The target is a mycothiol-dependent maleylpyruvate isomerase metal-binding domain-containing protein from Actinomycetes, bacteria that use the small thiol mycothiol where many other organisms use glutathione. The sequence shown may be one domain of it.

Target sequence: MNEIHTHLTVCAAEASRVARAVTAEQLGTPSVCADWTVRELANHLVLYSAHGLEHRALRTELPEETTKRDFTAEDDWAEAYAAQLDRALAAWEKPEAWEGEVDMVGSAMPATEIAAMLALELALHGWDLARSTGEEYGVPEETGAYLLGVVERYADMYRRYEGFAEPGAVSETSDPFTRALALSGREPGN

The site on this target combines several kinds of surface. One helix offers M157, Y158 and Y161, with the positive charge of R160 among them. A strand and loop running from E101 to P110 present exposed backbone and small residues such as G106, S107 and A108. Other helices contribute Y48, R56, I114, M117, L118 and the acidic E121, and W36 lies in a nearby loop.

The binder is a 63-residue minibinder with three helices.

Starting binder sequence: SVESLVAKYFGGMPIPRRMFKKILKDVEEKVDPDDSEEEIRKVIREEKREMFDLMGLEFKDNN

This is the structural model for those sequences.
């Protein structure tokens, strides 16, 4: 099992834990993501960090009907999310999921780079959900260091297209994940 | 339409929707509504190349 799969597994477990702690009352409240309620953030997270993660391993497209679902309409949506994450991680256990390039209509992208970008979707929005609902979010130092490296590699592209805001304030002695959050334009402290 | 072509060529990228909206706006600013599909695709291809360059990735056209 390669290192990226280990980091995805760690982030999926933390995202699942955070999702299970979200209350029905909280779903209608604002999130830390501008223009999104907690419901909209949760729906985005479920769609891309679990369903999208699985479909990338399988080299299939997300069904259009899936992209339109309100996953949070189900009472047990967080358990369904955890189950979907398990399926996605199982799909990435296969060696062929990591090999070569994935066709991107008019281009191609290495499978490992797609996985890295999806790790950002999973971890950064997992943190956003935790922050929005009063939960703590944490990953081991190794996973934080991996995520920091991915954020550093993609920051110029994400900022060029307004996916990341300007870097937030952070101590240079902060752990790697805290530094990754700040570099992505998030505010890791209060 | 410009939007449908951008959606076709960028919709598969693992990027947030707000980034897609910015890409669409940038492409729309670089094309004339009367431009042919081929001319619009050329602009889209160049935008995608810039994205890959910013990521430090080799851009391969596998159209």
């Amino acid at each position: 099992m390669n290192e990226i799969h280990t980091h995805l597994t760690v982030c999926a477990a933390e995202a699942s834990r955070v999702a299970r702690a979200v209350t029905a009352e909280q779903l209608g409240t604002p999130s830390v993501c501008a223009d999104w309620t907690v419901r909209e953030l949760a729906n985005h997270l479920v769609l891309y960090s679990a369903h999208g993660l699985e479909h990338r391993a399988l080299r299939t497209e997300l069904p259009e009907e899936t992209t339109k679902r309100d996953f949070t309409a189900e009472d047990d949506w967080a358990e369904a999310y955890a189950a979907q994450l398990d399926r996605a991680l199982a799909a990435w256990e296969k060696p062929e999921a990591w090999e070569g390039e994935v066709d991107m209509v008019g281009s191609a992208m290495p499978a490992t780079e797609i996985a890295a970008m999806l790790a950002l979707e999973l971890a950064l929005h997992g943190w956003d959900l935790a922050r929005s609902t009063g939960e703590e979010y944490g990953v081991p130092e190794e996973t934080g260091a991996y995520l920091l490296g991915v954020v550093e590699r993609y920051a110029d592209m994400y900022r060029r297209y307004e996916g990341f805001a300007e870097p937030g304030a952070v101590s240079e002695t902060s752990d790697p994940f805290t530094r990754a959050l700040a570099l992505s334009g998030r505010e890791p402290g209060n | 339409s410009v939007e449908s072509l951008v959606a076709k060529y960028f919709g598969g990228m693992p990027i947030p929707r707000r980034m897609f909206k910015k890409i669409l706006k940038d492409v729309e600013e670089k094309v004339d509504p009367d431009d042919s599909e081929e001319e619009i695709r050329k602009v889209i291809r160049e935008e995608k190349r810039e994205m890959f360059d910013l990521m430090g990735l080799e851009f391969k056209d596998n159209n």

At the outset, its third helix and the tail after it covered much of the strand and the M157/Y161 surface, while the loop after its first helix lay near R56, M104 and M117. In each round below, substitutions were made in the best sequence so far, called the parent sequence. Structures and outcomes alike are computed: a model's judgment of the predicted interface, not a laboratory measurement, decides how each round came out. It is worth guessing each result before reading on.

The first round combined G12Q/F52Y. In the binder's loop, G12 used its backbone to hydrogen bond with the target's R56; on the third helix, F52 lay against S107 and A108. What was modeled here appears to enhance binding to the target, and both substitutions were carried forward. Q12 kept the backbone bond. Y52 kept the ring contacts, reached M109, and added hydrogen bonds to S107 and the backbone of A108. The added polar group of tyrosine probably suits this mixed surface, though the pair was not separated.

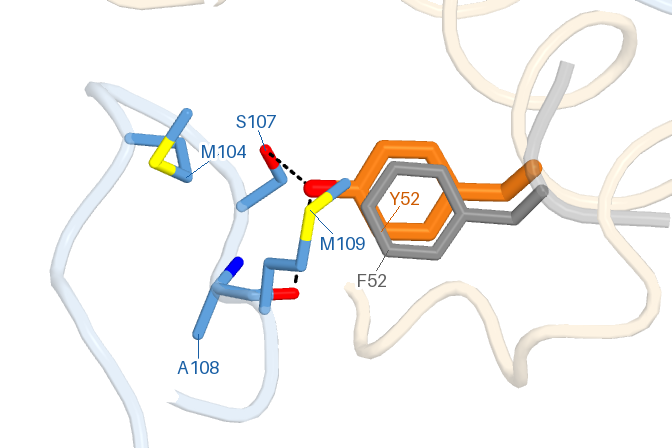
Close-up of F52Y near the target's M104, S107, A108 and M109, with the old side chain in gray, the new one in orange and the target's residues in blue. The close-ups each come from a single predicted structure, whose polar contacts are dashed; a bond that most other predictions lack is treated as absent in the text.

The second round tested P14F/E50D. P14, in the loop, touched the target's M117 and L118, and E50, on the third helix, formed a salt bridge with R160. Binding after P14F/E50D was predicted to remain comparable, so the parent sequence stood. F14 turned to a different set of target residues, Y48, G52, R56 and L62, while the shorter D50 lost the salt bridge. The new aromatic contacts may have offset that loss.

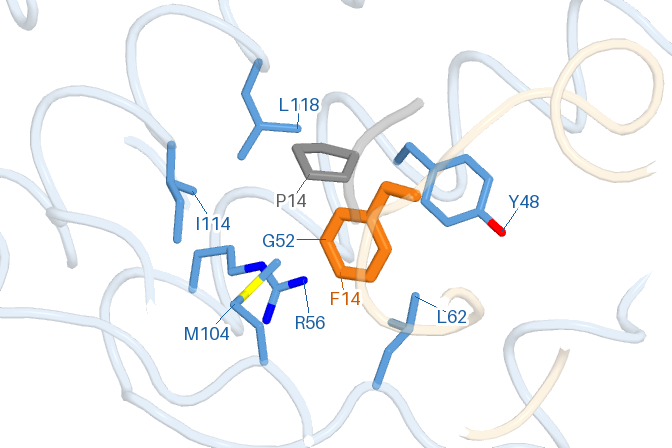
Close-up of P14F with the target's Y48, G52, R56, L62, M104, I114 and L118.

Next came Y52F/L57I. Y52 made the contacts and hydrogen bonds just described, and L57, just past the third helix, rested on the target's M109 and E113. The interface was predicted to be about as stable as before, and the parent sequence was kept. F52 gave up both hydrogen bonds and touched only S107, whereas I57 held the same two neighbors as leucine. The hydroxyl at position 52 may therefore matter less than the first round suggested, unless I57 made up for its loss.

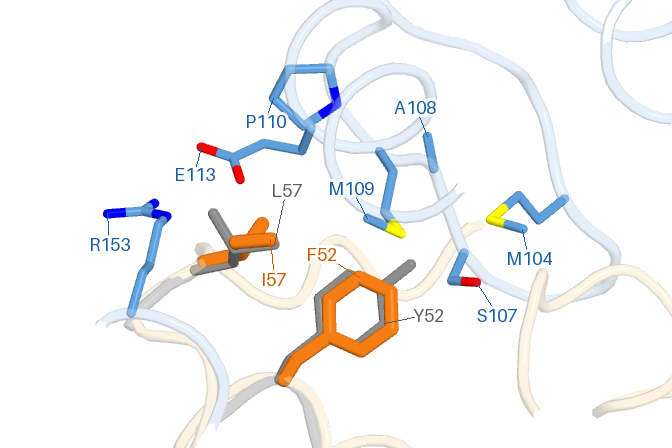
Close-up of Y52F and L57I with the target's M104, S107, A108, M109, P110, E113 and R153.

The fourth round joined Y9H/Q12D/N62D. Y9, on the first helix, touched the target's V105 and G106; Q12 bonded to R56 through its backbone; N62, in the tail, lay on G106. Relative to the parent sequence, the triple variant is predicted to bind about the same, and it was not adopted. H9 kept only V105, and D62 held no steady contact. D12 kept the backbone bond, and its side chain gained M104 and a hydrogen bond to the backbone of V105, which may have balanced the losses.

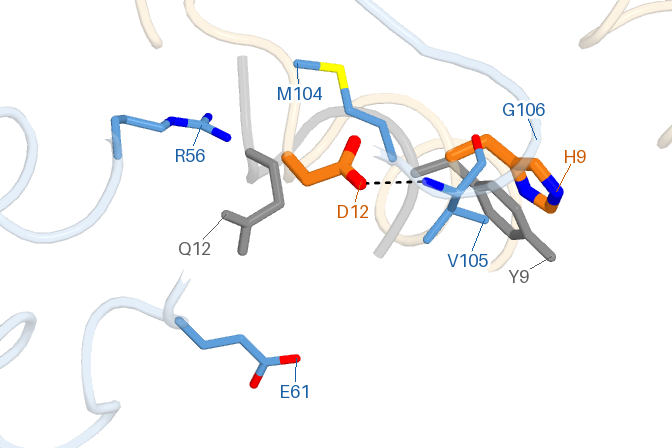
Close-up of Q12D and Y9H with the target's R56, E61, M104, V105 and G106.

The fifth round paired M19Y/K60E. M19, on the second helix, sat against the target's M157, Y158, Y161 and G163, while K60, in the tail, formed a salt bridge with E101. The model expects this pair to impair binding severely, so the parent sequence stayed. Y19 lost M157, and E60 lost E101 altogether. Putting a negative charge where a positive one had paired with an acid is a likely contributor, but the share due to M19Y is unknown.

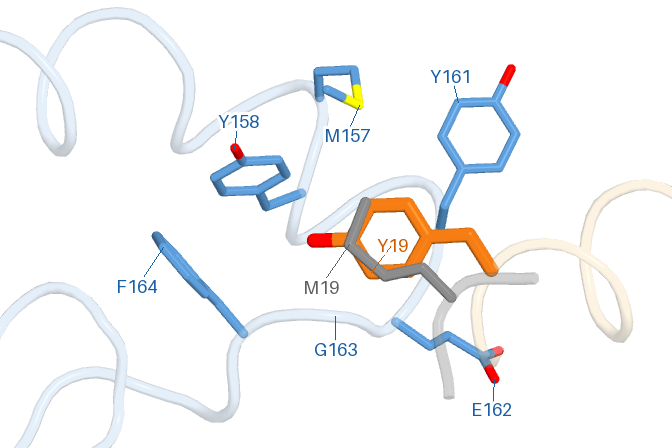
Close-up of M19Y with the target's M157, Y158, Y161, E162, G163 and F164.

Round six tried Y9H/Y52L. Y9 again began on the target's V105 and G106, and Y52 on S107, A108 and M109 with its two hydrogen bonds. Predicted binding deteriorated, and the parent sequence was retained. H9 kept V105, while L52 kept only M109 and could form neither side-chain hydrogen bond. Because Y9H had been tolerated in an earlier combination, the loss of the aromatic ring at position 52 is the likelier cause.

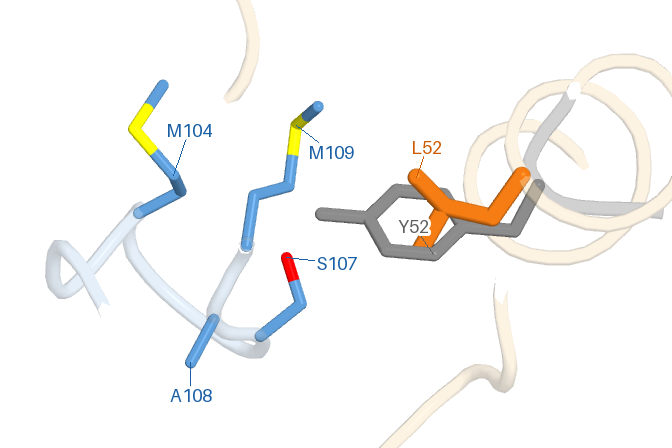
Close-up of Y52L with the target's M104, S107, A108 and M109.

In the seventh round, M13L/L57I/N62L were introduced together. M13, in the loop, touched the target's M104, M109 and M117; L57 touched M109 and E113; N62 met only G106. The resulting interface is plausibly more stable by the model's estimate, and all three became part of the parent sequence. L13 kept only M104, and I57 kept both contacts. L62 spread over D103, G106, S107 and A108, with a backbone-to-backbone hydrogen bond to G106. The larger nonpolar contact at position 62 may explain the gain, though no variant isolated it.

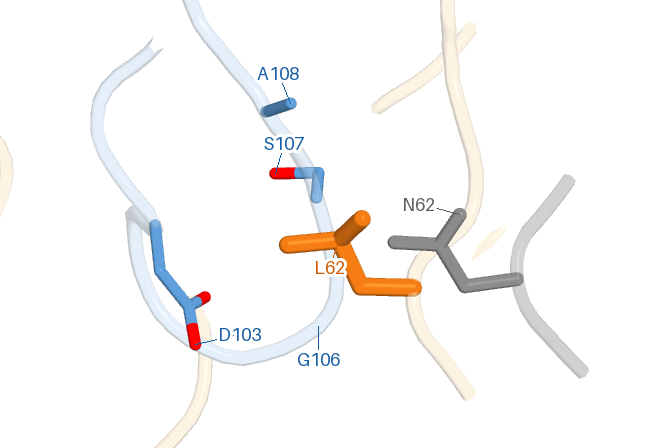
Close-up of N62L with the target's D103, G106, S107 and A108.

The next round changed P16T/N63T. P16, in the loop before the second helix, lay against the target's W36, and N63, the last residue, made only marginal contact with G106. Relative to the parent sequence, the variant is predicted to bind better, and both threonines were carried forward. T16 still met W36, and T63 now rested on G106. These contacts changed too little to explain the gain or to divide it between the two.

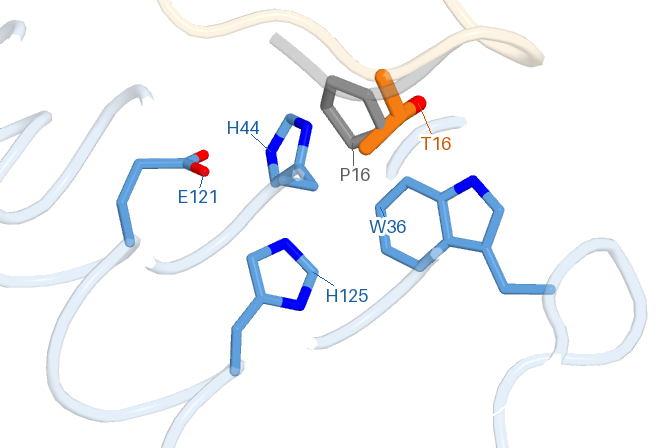
Close-up of P16T with the target's W36, H44, E121 and H125.

Round nine made E47D/L54F/F59A. On the third helix, E47 formed a salt bridge with the target's R160 and hydrogen bonds with Y161, and L54 touched M157 and R160; F59, in the tail, lay on S107. As modeled, the triple change appears to impair binding, and it was dropped. F54 kept its neighbors and added D156, but A59 lost S107 and D47 lost its salt bridge and hydrogen bonds. Aspartate's shorter side chain may be part of the reason.

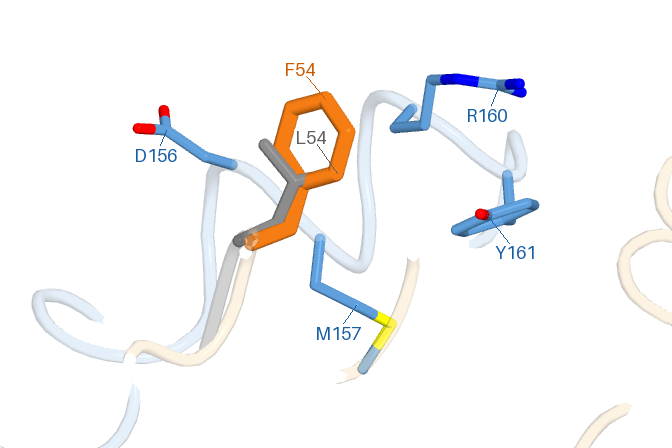
Close-up of L54F with the target's D156, M157, R160 and Y161.

The tenth round was T16V/E50Q. T16 touched the target's W36, and E50 formed its salt bridge with R160. Predicted binding deteriorated sharply, leaving the parent sequence in place. V16 lost W36, and Q50, being neutral, could not form a salt bridge. Yet E50D had lost the same bridge at no clear cost in round two, so that loss alone may not account for the fall.

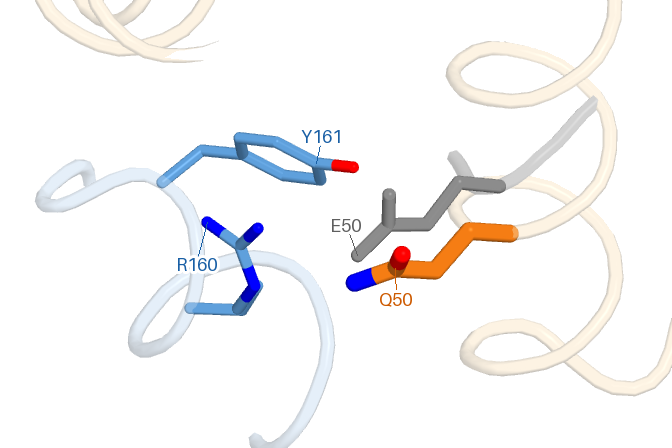
Close-up of E50Q with the target's R160 and Y161.

Round eleven combined K22N/D26E, both on the second helix. K22 touched the target's Y161 and E162 but placed its positive charge near that of R160; D26 formed a salt bridge with R160. The interface is predicted to be as stable as before, and the parent sequence was unchanged. N22 kept its neighbors and gained a hydrogen bond to the backbone of Y161, and E26 preserved the salt bridge. Easing the repulsion at position 22 brought no visible benefit.

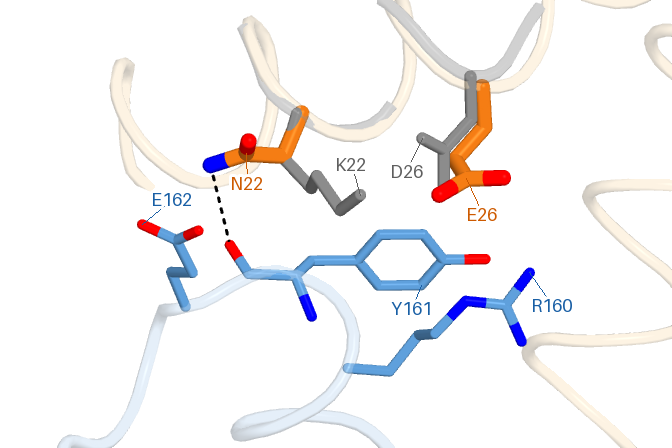
Close-up of K22N and D26E with the target's R160, Y161 and E162.

The twelfth round tested P14D/E50D. By now P14 touched the target's Y48, I114, M117, L118 and E121, and E50 still paired with R160. Relative to the parent sequence, the pair is predicted to bind much worse, and it was rejected. D14 lost I114 and M117, and D50 lost the salt bridge. Since E50D had been tolerated beside P14F, though in an earlier parent, suspicion falls on P14D, which puts a negative charge among nonpolar residues and near the acidic E121.

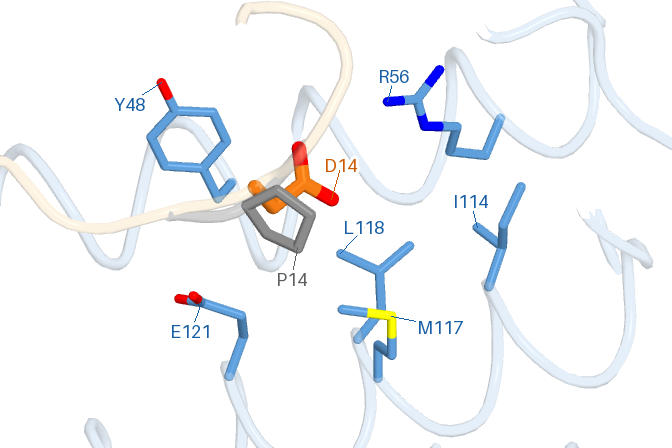
Close-up of P14D with the target's Y48, R56, I114, M117, L118 and E121.

Then came Y52E/L54N/L62I. Y52 and L62 held the strand around the target's G106 to A108, and L54 touched M157 and R160. The model indicates a severe loss of binding, and the parent sequence stood. E52 kept a hydrogen bond to S107 but lost the ring's contacts, N54 lost R160, and I62 lost only A108. Replacing nonpolar surface with polar groups at positions 52 and 54 probably hurt, though the three effects cannot be separated.

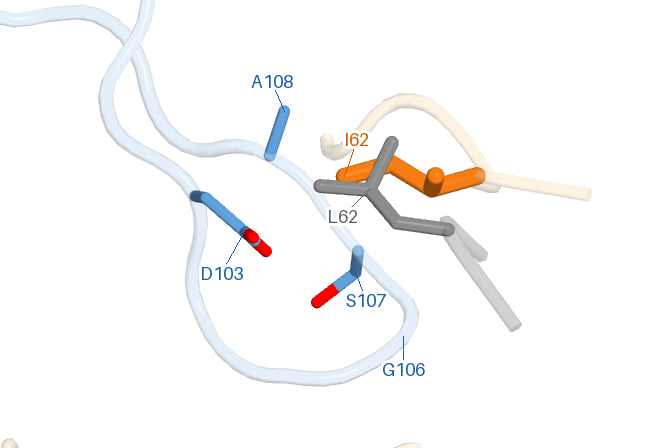
Close-up of L62I with the target's D103, G106, S107 and A108.

The fourteenth round made Q12Y/K22M. Q12 now hydrogen bonded through its side chain to the target's R56 and the backbone of L62, and also touched E61 and V105; K22 lay on Y161 and E162. Predicted binding deteriorated, so neither change was kept. Y12 touched R56, E61, L62, M104 and V105, but its side chain made neither hydrogen bond. M22 kept its neighbors. More contact at position 12 did not bring a better prediction, and the contacts do not settle why.

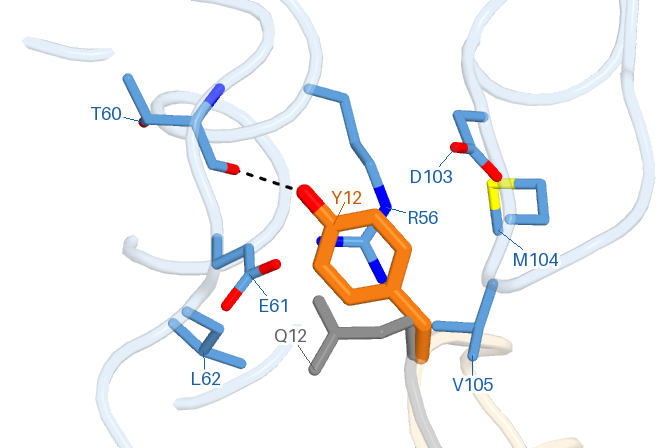
Close-up of Q12Y with the target's R56, T60, E61, L62, D103, M104 and V105.

The fifteenth round was K8E/M51H. K8, on the first helix, met the target's V105 only marginally, while M51, on the third, lay against M157 and Y161. The interface is plausibly less stable, according to the model, and the parent sequence was retained. E8 remained marginal and H51 kept both neighbors, so the contacts offer little explanation. Histidine is more polar than methionine and may suit this surface less well.

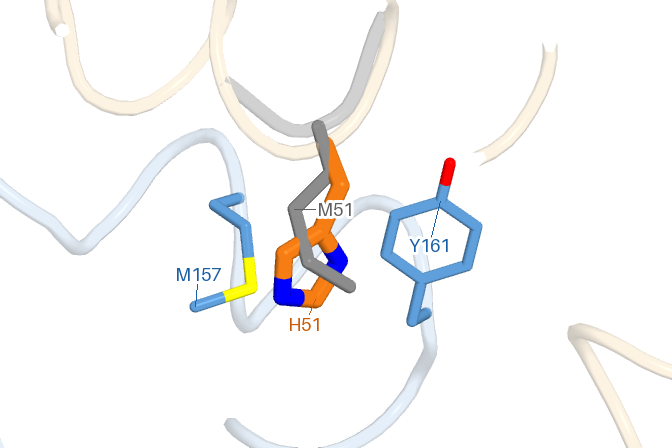
Close-up of M51H with the target's M157 and Y161.

The best sequence overall was therefore the parent established in round eight, carrying G12Q, M13L, P16T, F52Y, L57I, N62L and N63T. It is predicted to bind far better than the starting design.

Final binder sequence: SVESLVAKYFGQLPITRRMFKKILKDVEEKVDPDDSEEEIRKVIREEKREMYDLMGIEFKDLT

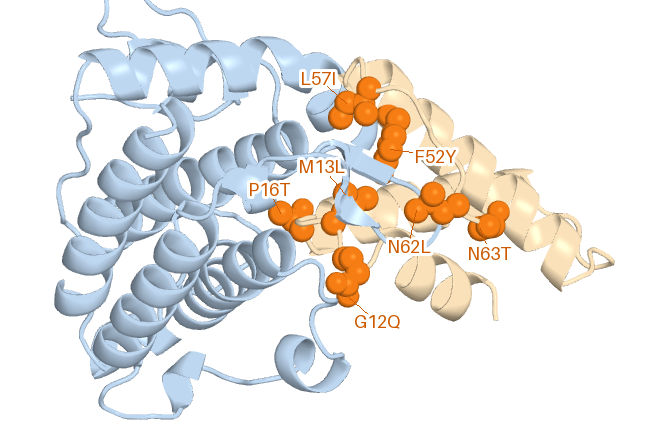
The whole final complex, with the target in pale blue, the binder in pale orange and the side chains that differ from the start as orange spheres.

The predictions favor a binder that answers each part of this site in kind. Against the target's S107, A108 and M109, position 52 wants an aromatic ring: tyrosine and phenylalanine came out alike, while leucine and glutamate appeared only in losing combinations. Position 62 seems to favor leucine along the strand, and position 57 accepts leucine or isoleucine. Facing M157 and Y161, the methionines at 19 and 51 and the leucine at 54 are the safer choices, since each replacement tried belonged to a weaker variant.

Around R160, the binder wants acids at 26, 47 and 50. Either acid served at 26; glutamate looks safer at 47, and the evidence at 50 is mixed. Position 60 favors a positive charge opposite E101. In the loop, position 14 tolerates proline or phenylalanine, glutamine at 12 held up better than tyrosine, and threonine at 16 was part of a gain while valine was part of a large loss.

What to avoid, on these predictions, is negative charge near E101 or E121, loss of the ring at 52, and the assumption that more contact means better binding. Most of these lessons come from combined substitutions, so they are best treated as leads to test one at a time.